Target, minor tail protein: MSELKPFPFTIHSVEVAYPERSSKVRLGGGWSHTQKPAGPPARTFTLTFNAMKYYLNDEGLIDAEANIETNIHALDLFYQEHEQHKHFLYEHYAYGSLVVIFDVPFKTPKLLPGGDGATQSFTIQLVEIPV

Starting minibinder: HSLEYYLKEIEGANDYERQVIVYQAFREVYSKLKSEERRRRARQAYSDLKSRLREARREAKSSGELEREWLRLMKEFLRRFYEEFG

The predicted pose of the binder on its target:
């Protein structure tokens, strides 16, 4: 069994959303005060990042290895490996280790002018894999 | 964004910014590719650019020569990349 990789990036803040399930289970019976969905509800997590930047190696090329936790190139490579289907681990401060996937495609944020590699603040959305 | 947008962006940028801009152009086009074969070729093209930038750095005799050669290589990459994948 392959081990799931942990999400190692420094998160500024996280917001949790619980899905509203009743409107998603409409099978001939109408709204008769909600239908229980199949399986446990999937929470979504919106992660905000404020301190991610591009780093250059000693050859002057974009590097994915330095300062992993704040390295946006490393984050983009992490996304490329998992896309929106491969499971990984997200350590939530309150809920512990969760199995998640990326909920929306990652788009690299706009580079701030000034030549230091910093990017605009951005968000990533994860969805929990039930069970 | 178009090829013309990215070519304009790298003209006005420093060496650091140019590398990020080229990478972002690559990623934008790459994210739209549907087949694994095209994705593999796209990744190889970007890897080849990085190899050529390294080679140019080892061979450059001055920082000015390196900057001009890197810009040339990045422009060449963008044009060929958009022609094949864009």
């Amino acid at each position: 069994m392959s081990e799931l990789k942990p999400f190692p990036f420094t998160i500024h803040s996280v917001e949790v959303a619980y899905p509203e399930r009743s409107s998603k289970v409409r099978l001939g019976g109408g709204w008769s005060h909600t239908q229980k969905p199949a399986g446990p509800p999937a929470r979504t997590f919106t992660l905000t990042f404020n301190a991610m930047k591009y780093y250059l190696n000693d050859e002057g090329l974009i590097d994915a290895e330095a300062n992993i936790e704040t390295n946006i190139h490393a984050l983009d490579l992490f996304y490329q490996e998992h896309e929106q289907h491969k499971h990984f681990l997200y350590e939530h401060y309150a809920y512990g280790s969760l199995v998640v996937i990326f909920d929306v495609p990652f788009k690299t944020p706009k580079l701030l002018p000034g030549g230091d590699g910093a990017t605009q603040s951005f968000t990533i959305q994860l969805v929990e894999i039930p069970v | 964004h178009s090829l013309e947008y990215y070519l304009k962006e790298i003209e006005g940028a420093n060496d650091y910014e140019r590398q990020v801009i080229v990478y972002q152009a690559f990623r934008e086009v790459y994210s739209k590719l549907k087949s694994e074969e095209r994705r593999r070729r796209a990744r190889q093209a970007y890897s080849d650019l990085k190899s050529r930038l390294r080679e140019a750095r080892r061979e450059a005799k001055s920082s000015g020569e390196l900057e001009r050669e890197w810009l040339r290589l990045m422009k060449e990459f963008l044009r060929r990349f958009y022609e094949e994948f864009g």

Every structure and binding outcome here is a computational prediction, not a measurement.

## Variant 1: H1P+Q19I

The binder's H1, in a loop, has no steady target contact. Its Q19, on helix 2, packs against target L61 and I62 and hydrogen-bonds to the G60 backbone. How would you characterise the effect of H1P+Q19I?

Result: Improved binding is predicted, and this becomes the current lead.

P1 makes no steady contact, while I19 gives up the hydrogen bond but keeps the packing. Binder Q24 gains a hydrogen bond to target Y54 and packs on T108, although binder Y23 stops packing on target D76. Isoleucine plausibly suits its hydrophobic neighbours better than glutamine, but neither substitution is tested alone.

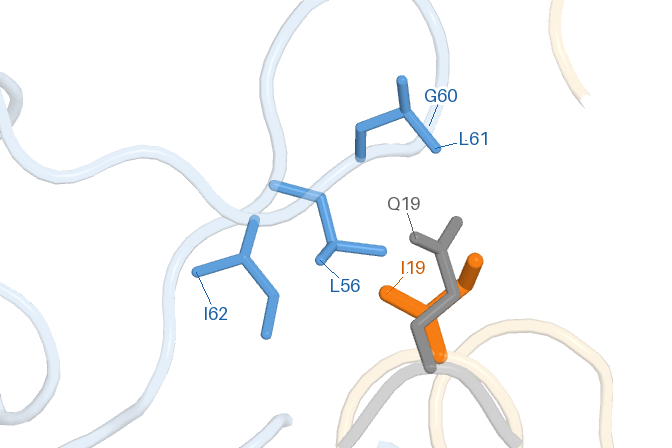
Q19I beside target G60, L61 and I62, with the old side chain gray, the new one orange and target residues blue. Only one of the repeated predictions is pictured each time, with dashes for its possible hydrogen bonds; some don't hold up in repeat predictions, and the text doesn't count them.

## Variant 2: R57K

On binder helix 3, R57 rests against target E59 and hydrogen-bonds to the D58 backbone. How does R57K alter recognition of the target?

Result: Predicted recognition is essentially unchanged, so the lead stays.

K57 keeps these contacts and adds a hydrogen bond to the E59 backbone. Either long, positive side chain seems to suit this acidic loop.

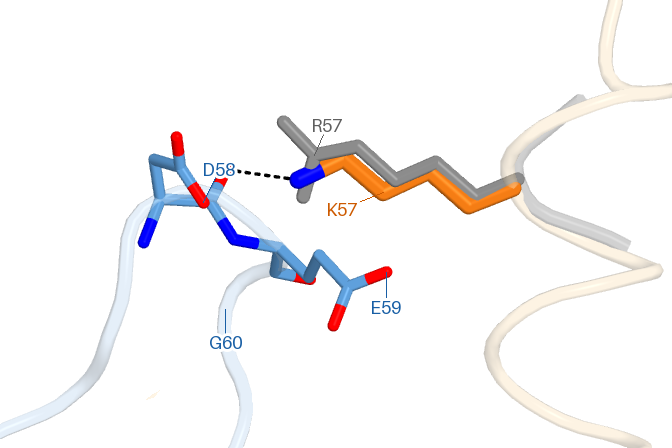
R57K with target D58, E59 and G60.

## Variant 3: I19Y+Q24M+R39W

Binder I19 packs on target L61 and I62. Binder Q24 lies against target T108 and hydrogen-bonds to Y54 and the P109 backbone, while binder R39 forms a salt bridge with target E83. Which is predicted to bind more strongly, I19Y+Q24M+R39W or the current lead?

Result: The lead is predicted to bind far more strongly.

The variant has no reliable placement on the target. Added bulk and lost polar contacts could both contribute.

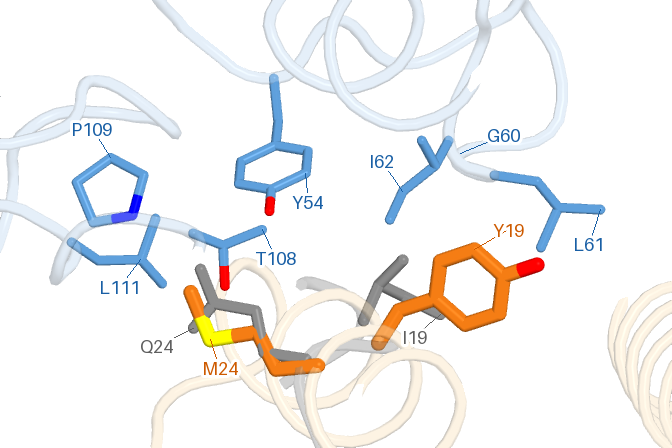
Q24M and I19Y with target Y54, L61, I62, T108 and P109.

## Variant 4: K50F

K50, on binder helix 3, only grazes target L61. Would one expect better or poorer binding from K50F?

Result: Much weaker binding is predicted.

F50 packs on L61, but binder I19 and L53 lose their hold on it, and the salt bridge from binder R39 to target E83 disappears. The ring probably crowds a patch that is already well covered.

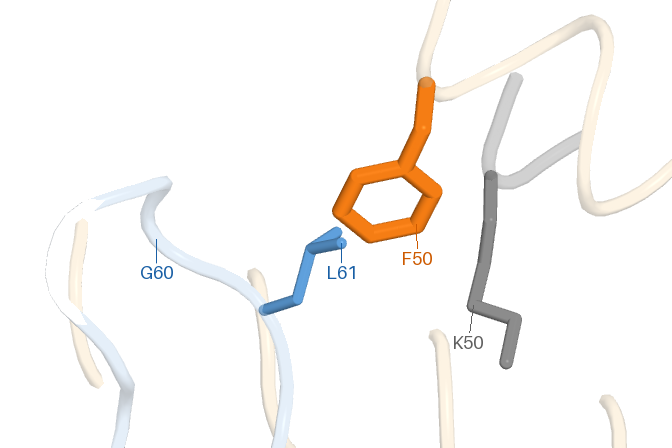
K50F with target G60 and L61.

## Variant 5: E28A

E28, on binder helix 2, makes no lasting contact with the target. What is E28A likely to do to binding?

Result: Likely nothing, by the prediction, and the lead stays.

A28 is equally uninvolved, and alanine sits comfortably in a helix, so there is apparently little to gain or lose.

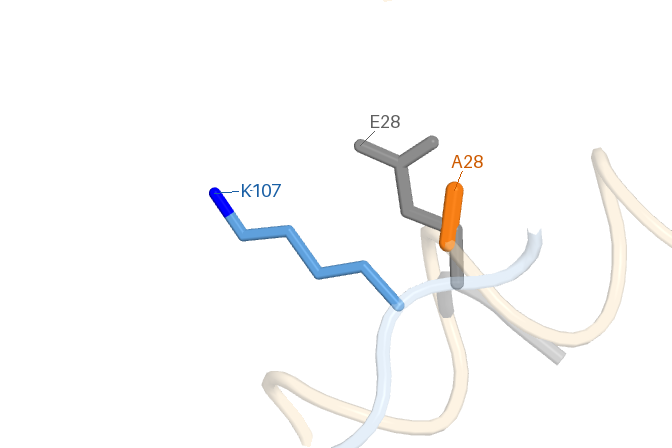
E28A with target K107.

## Variant 6: Y16K

Y16, on binder helix 2, packs on target L56, D116 and G117 and hydrogen-bonds to the backbones of Y54 and D116. What does Y16K do to predicted affinity?

Result: It raises predicted affinity, and the variant becomes the current lead.

K16 loses the Y54 and G117 contacts, keeps the others and adds a salt bridge to D116. Lysine probably fits because its hydrocarbon stem can lie on leucine while its charged tip meets aspartate.

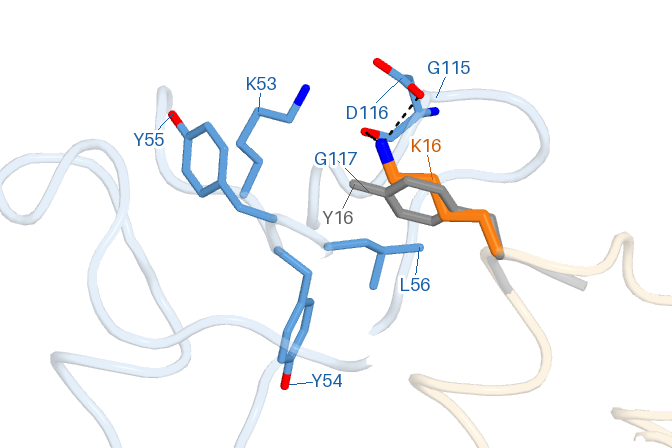
Y16K with target Y54, L56, D116 and G117.

## Variant 7: R27G+R54K

Binder R27, on helix 2, packs on target D76 and Q80 and forms a salt bridge with D76. Binder R54, on helix 3, packs on target E59 and L61 and pairs with E59's charge. How would you characterise the effect of R27G+R54K?

Result: Severely impaired binding is predicted.

K54 retains the arginine's contacts, but G27 retains none. Binder Y23 also loses its hydrogen bond to target Q80, and binder W70 leaves target L61. R27G is the likelier cause, since glycine removes the charge and tends to destabilise helices, though it is not tested alone.

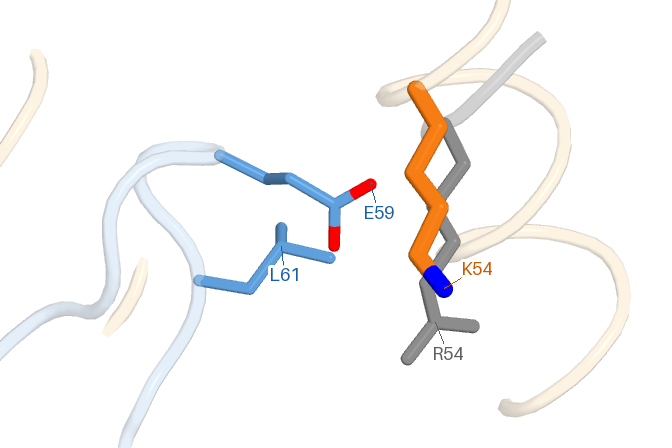
R54K with target E59 and L61.

## Variant 8: Y30K+E76R+G86Q

Binder Y30 on helix 2, E76 on helix 4 and G86 at the chain's end all lack steady target contacts. How does Y30K+E76R+G86Q alter recognition?

Result: Predicted recognition improves, making this the current lead.

K30 hydrogen-bonds to target Q80, while binder R76 and Q86 remain uninvolved. The new bond may extend the interface, but overall charge or helix stability could also matter, so the credit stays shared.

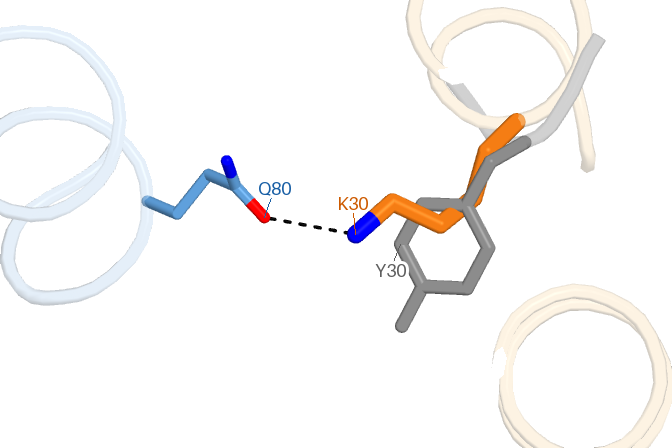
Y30K with target Q80.

## Variant 9: Y23N

Y23, on binder helix 2, packs against target I62, H73 and D76 and hydrogen-bonds to D76 and Q80. Which is predicted to bind more strongly, Y23N or the current lead?

Result: The lead, by a wide predicted margin.

No dependable bound arrangement emerges. Asparagine can form hydrogen bonds, but presumably lacks the reach and broad packing surface of tyrosine.

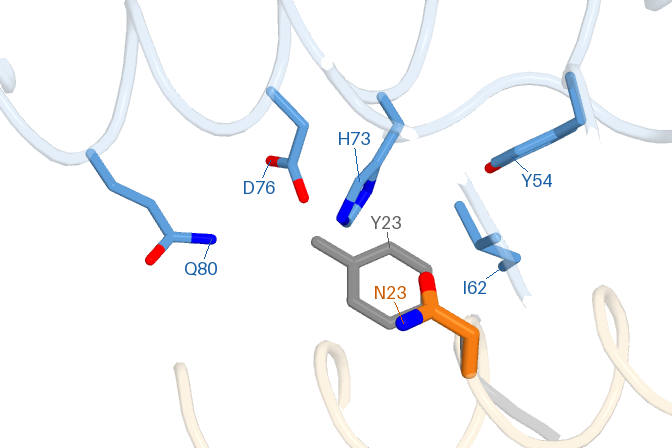
Y23N with target Y54, I62, H73, D76 and Q80.

## Variant 10: R43E+S51D

Neither R43 nor S51, both on binder helix 3, steadily touches the target. Would one expect better or poorer binding from R43E+S51D?

Result: Neither; comparable binding is predicted, and the lead stays.

E43 just brushes target Q80, and D51 has no steady partner. The added negative charge is probably tolerated because it lies outside the main interface.

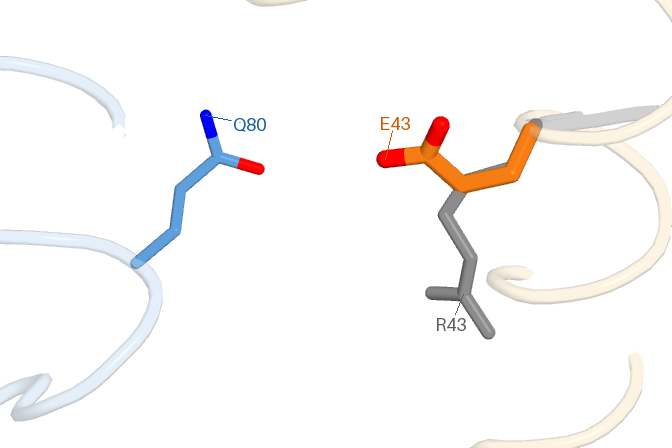
R43E with target Q80.

## Variant 11: E17L+I19L+Y23F

Binder E17 packs on target L111 and hydrogen-bonds to the G114 backbone. Binder I19 rests on target L61 and I62, and binder Y23 hydrogen-bonds to target D76 and Q80. What is E17L+I19L+Y23F likely to do to binding?

Result: Likely diminish it greatly, according to the prediction.

The binder's position becomes uncertain. L17 and F23 lack the polar groups of their predecessors, and L19 branches differently from isoleucine. Any of these could contribute.

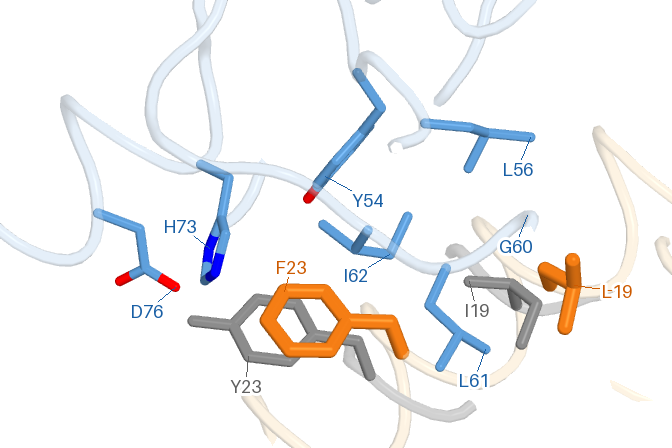
Y23F and I19L with target L61, I62, H73 and D76.

## Variant 12: Q24S+R54K

Binder Q24 packs on target T108 and hydrogen-bonds to Y54, T108 and the P109 backbone. Binder R54 lies against target E59 and L61, with a salt bridge to E59. What does Q24S+R54K do to predicted affinity?

Result: It lowers predicted affinity.

S24 makes only glancing contact with Y54 and T108, probably because it is too short. K54 still packs but loses the salt bridge that it kept in variant 7. Both losses may count.

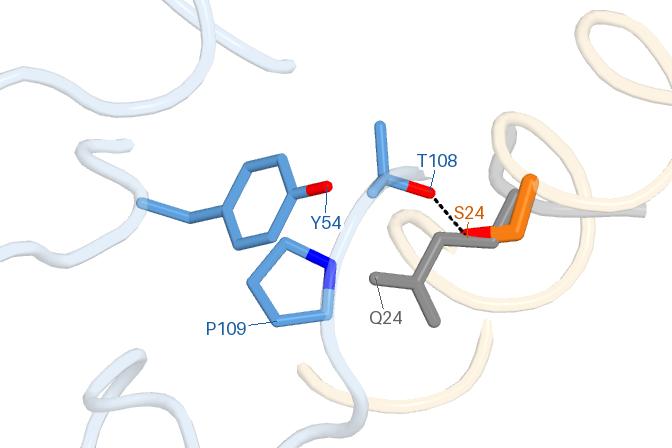
Q24S with target Y54, T108 and P109.

## Variant 13: Y23Q

Binder Y23 sets its ring against target I62, H73 and D76, with hydrogen bonds to D76 and Q80. How would you characterise the effect of Y23Q?

Result: Greatly impaired binding is predicted.

The variant finds no convincing docked position. Glutamine is longer than asparagine yet also falls far behind, suggesting that a polar tip cannot replace the whole tyrosine.

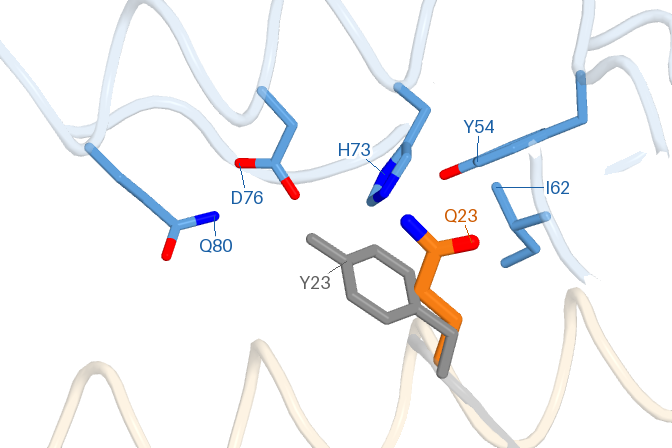
Y23Q laid onto the earlier design's pose, with target Y54, I62, H73, D76 and Q80.

## Variant 14: V20A+Y23F

V20, on binder helix 2, packs on target Y54 and L111. One turn along, binder Y23 hydrogen-bonds to target D76 and Q80. How does V20A+Y23F alter recognition?

Result: Predicted recognition worsens sharply.

No trustworthy complex is modelled. Alanine offers less hydrophobic surface, and phenylalanine keeps the ring without its hydroxyl. Both Y23F variants fare badly, which hints that the hydroxyl matters, but each carries other substitutions.

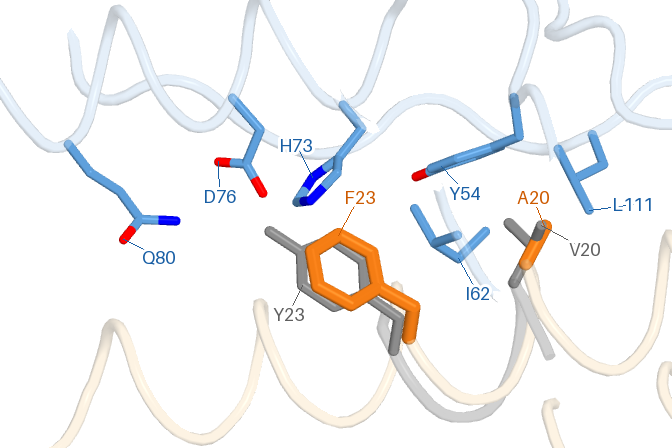
Y23F and V20A with target Y54, D76, Q80 and L111.

## Variant 15: Y5L+I19H+Y23S

Y5, on binder helix 1, only skims target K110. Binder I19 and Y23 both pack on target I62, with I19 also covering L61 and Y23 reaching H73, D76 and Q80. Which is predicted to bind more strongly, Y5L+I19H+Y23S or the current lead?

Result: The lead appears far stronger in the prediction.

The variant cannot be placed with confidence. Serine removes the ring at 23 and histidine brings polarity to a hydrophobic patch, both plausible causes. The effect of Y5L is unknown.

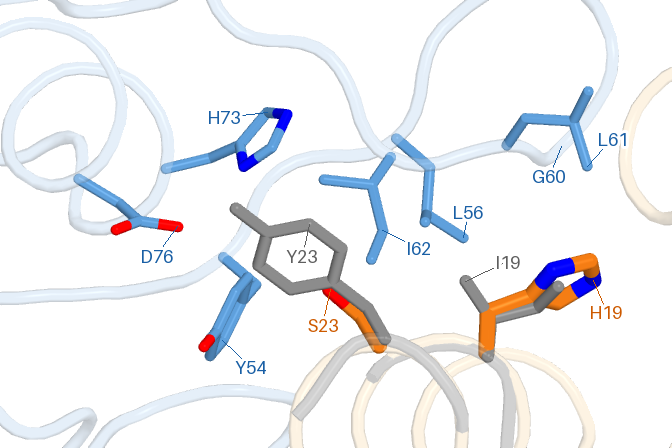
I19H and Y23S with target L61, I62, H73 and D76.

## Variant 16: Y23Q+Y46V+R54F

Binder Y23 contacts target I62, H73, D76 and Q80. On binder helix 3, Y46 lightly touches target I62, and R54 packs on target L61 and forms a salt bridge with E59. Would one expect better or poorer binding from Y23Q+Y46V+R54F?

Result: Far weaker binding is predicted.

The bound arrangement is unresolved. Y23Q alone already causes a large predicted loss, so this says little about the other substitutions, beyond their failure to rescue it.

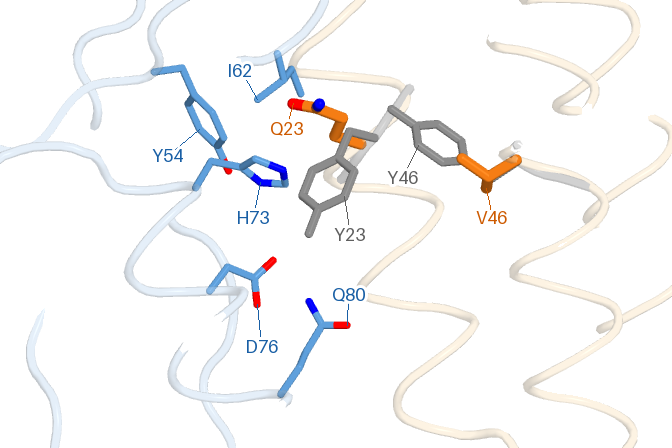
Y23Q and Y46V laid onto the earlier design's pose, with target Y54, I62, H73, D76 and Q80.

## The final design

The best design is variant 8, which carries H1P+Y16K+Q19I+Y30K+E76R+G86Q. It has a confidently modelled interface and is predicted to bind far better than the starting design.

Final sequence: PSLEYYLKEIEGANDKERIVIVYQAFREVKSKLKSEERRRRARQAYSDLKSRLREARREAKSSGELEREWLRLMKRFLRRFYEEFQ

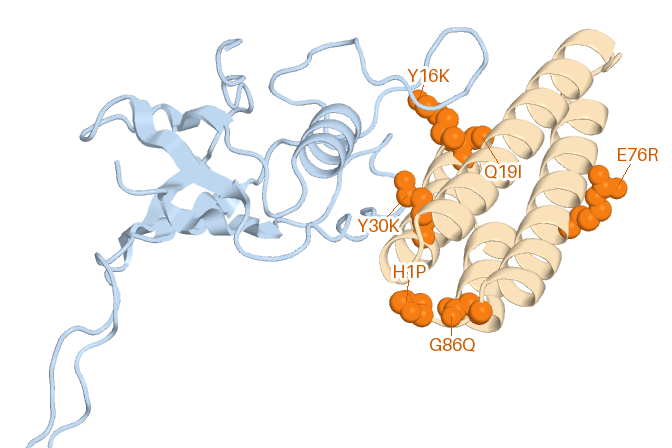
The final complex, with the target pale blue, the binder pale orange and side chains that differ from the start as orange spheres.

## What this target wants

The predictions favor an interface carried by binder helix 2. Its clearest need is tyrosine at 23, packing on target I62 and H73 and hydrogen-bonding to D76 and Q80. Around it, the best design has compact hydrophobic residues: I19 for target L61 and I62, and V20 for target Y54 and L111. Longer polar side chains make the hydrogen bonds, with binder Q24 reaching target Y54, T108 and P109, and binder E17 reaching target G114.

They also favor positive charges facing the target's acidic residues: binder K16 for D116, R27 for D76 and R54 for E59. Binder K30 adds a bond to target Q80, and position 57 accepts arginine or lysine. Binder L53 and W70 complete the cover over target L61.

The changes to avoid are replacing binder Y23 and crowding target L61 with a ring at binder position 50. Shortening binder residues 20, 24 or 27 also looks risky, though that evidence comes only from combined substitutions. Binder positions 28, 43 and 51 tolerate the substitutions tried, with no predicted gain.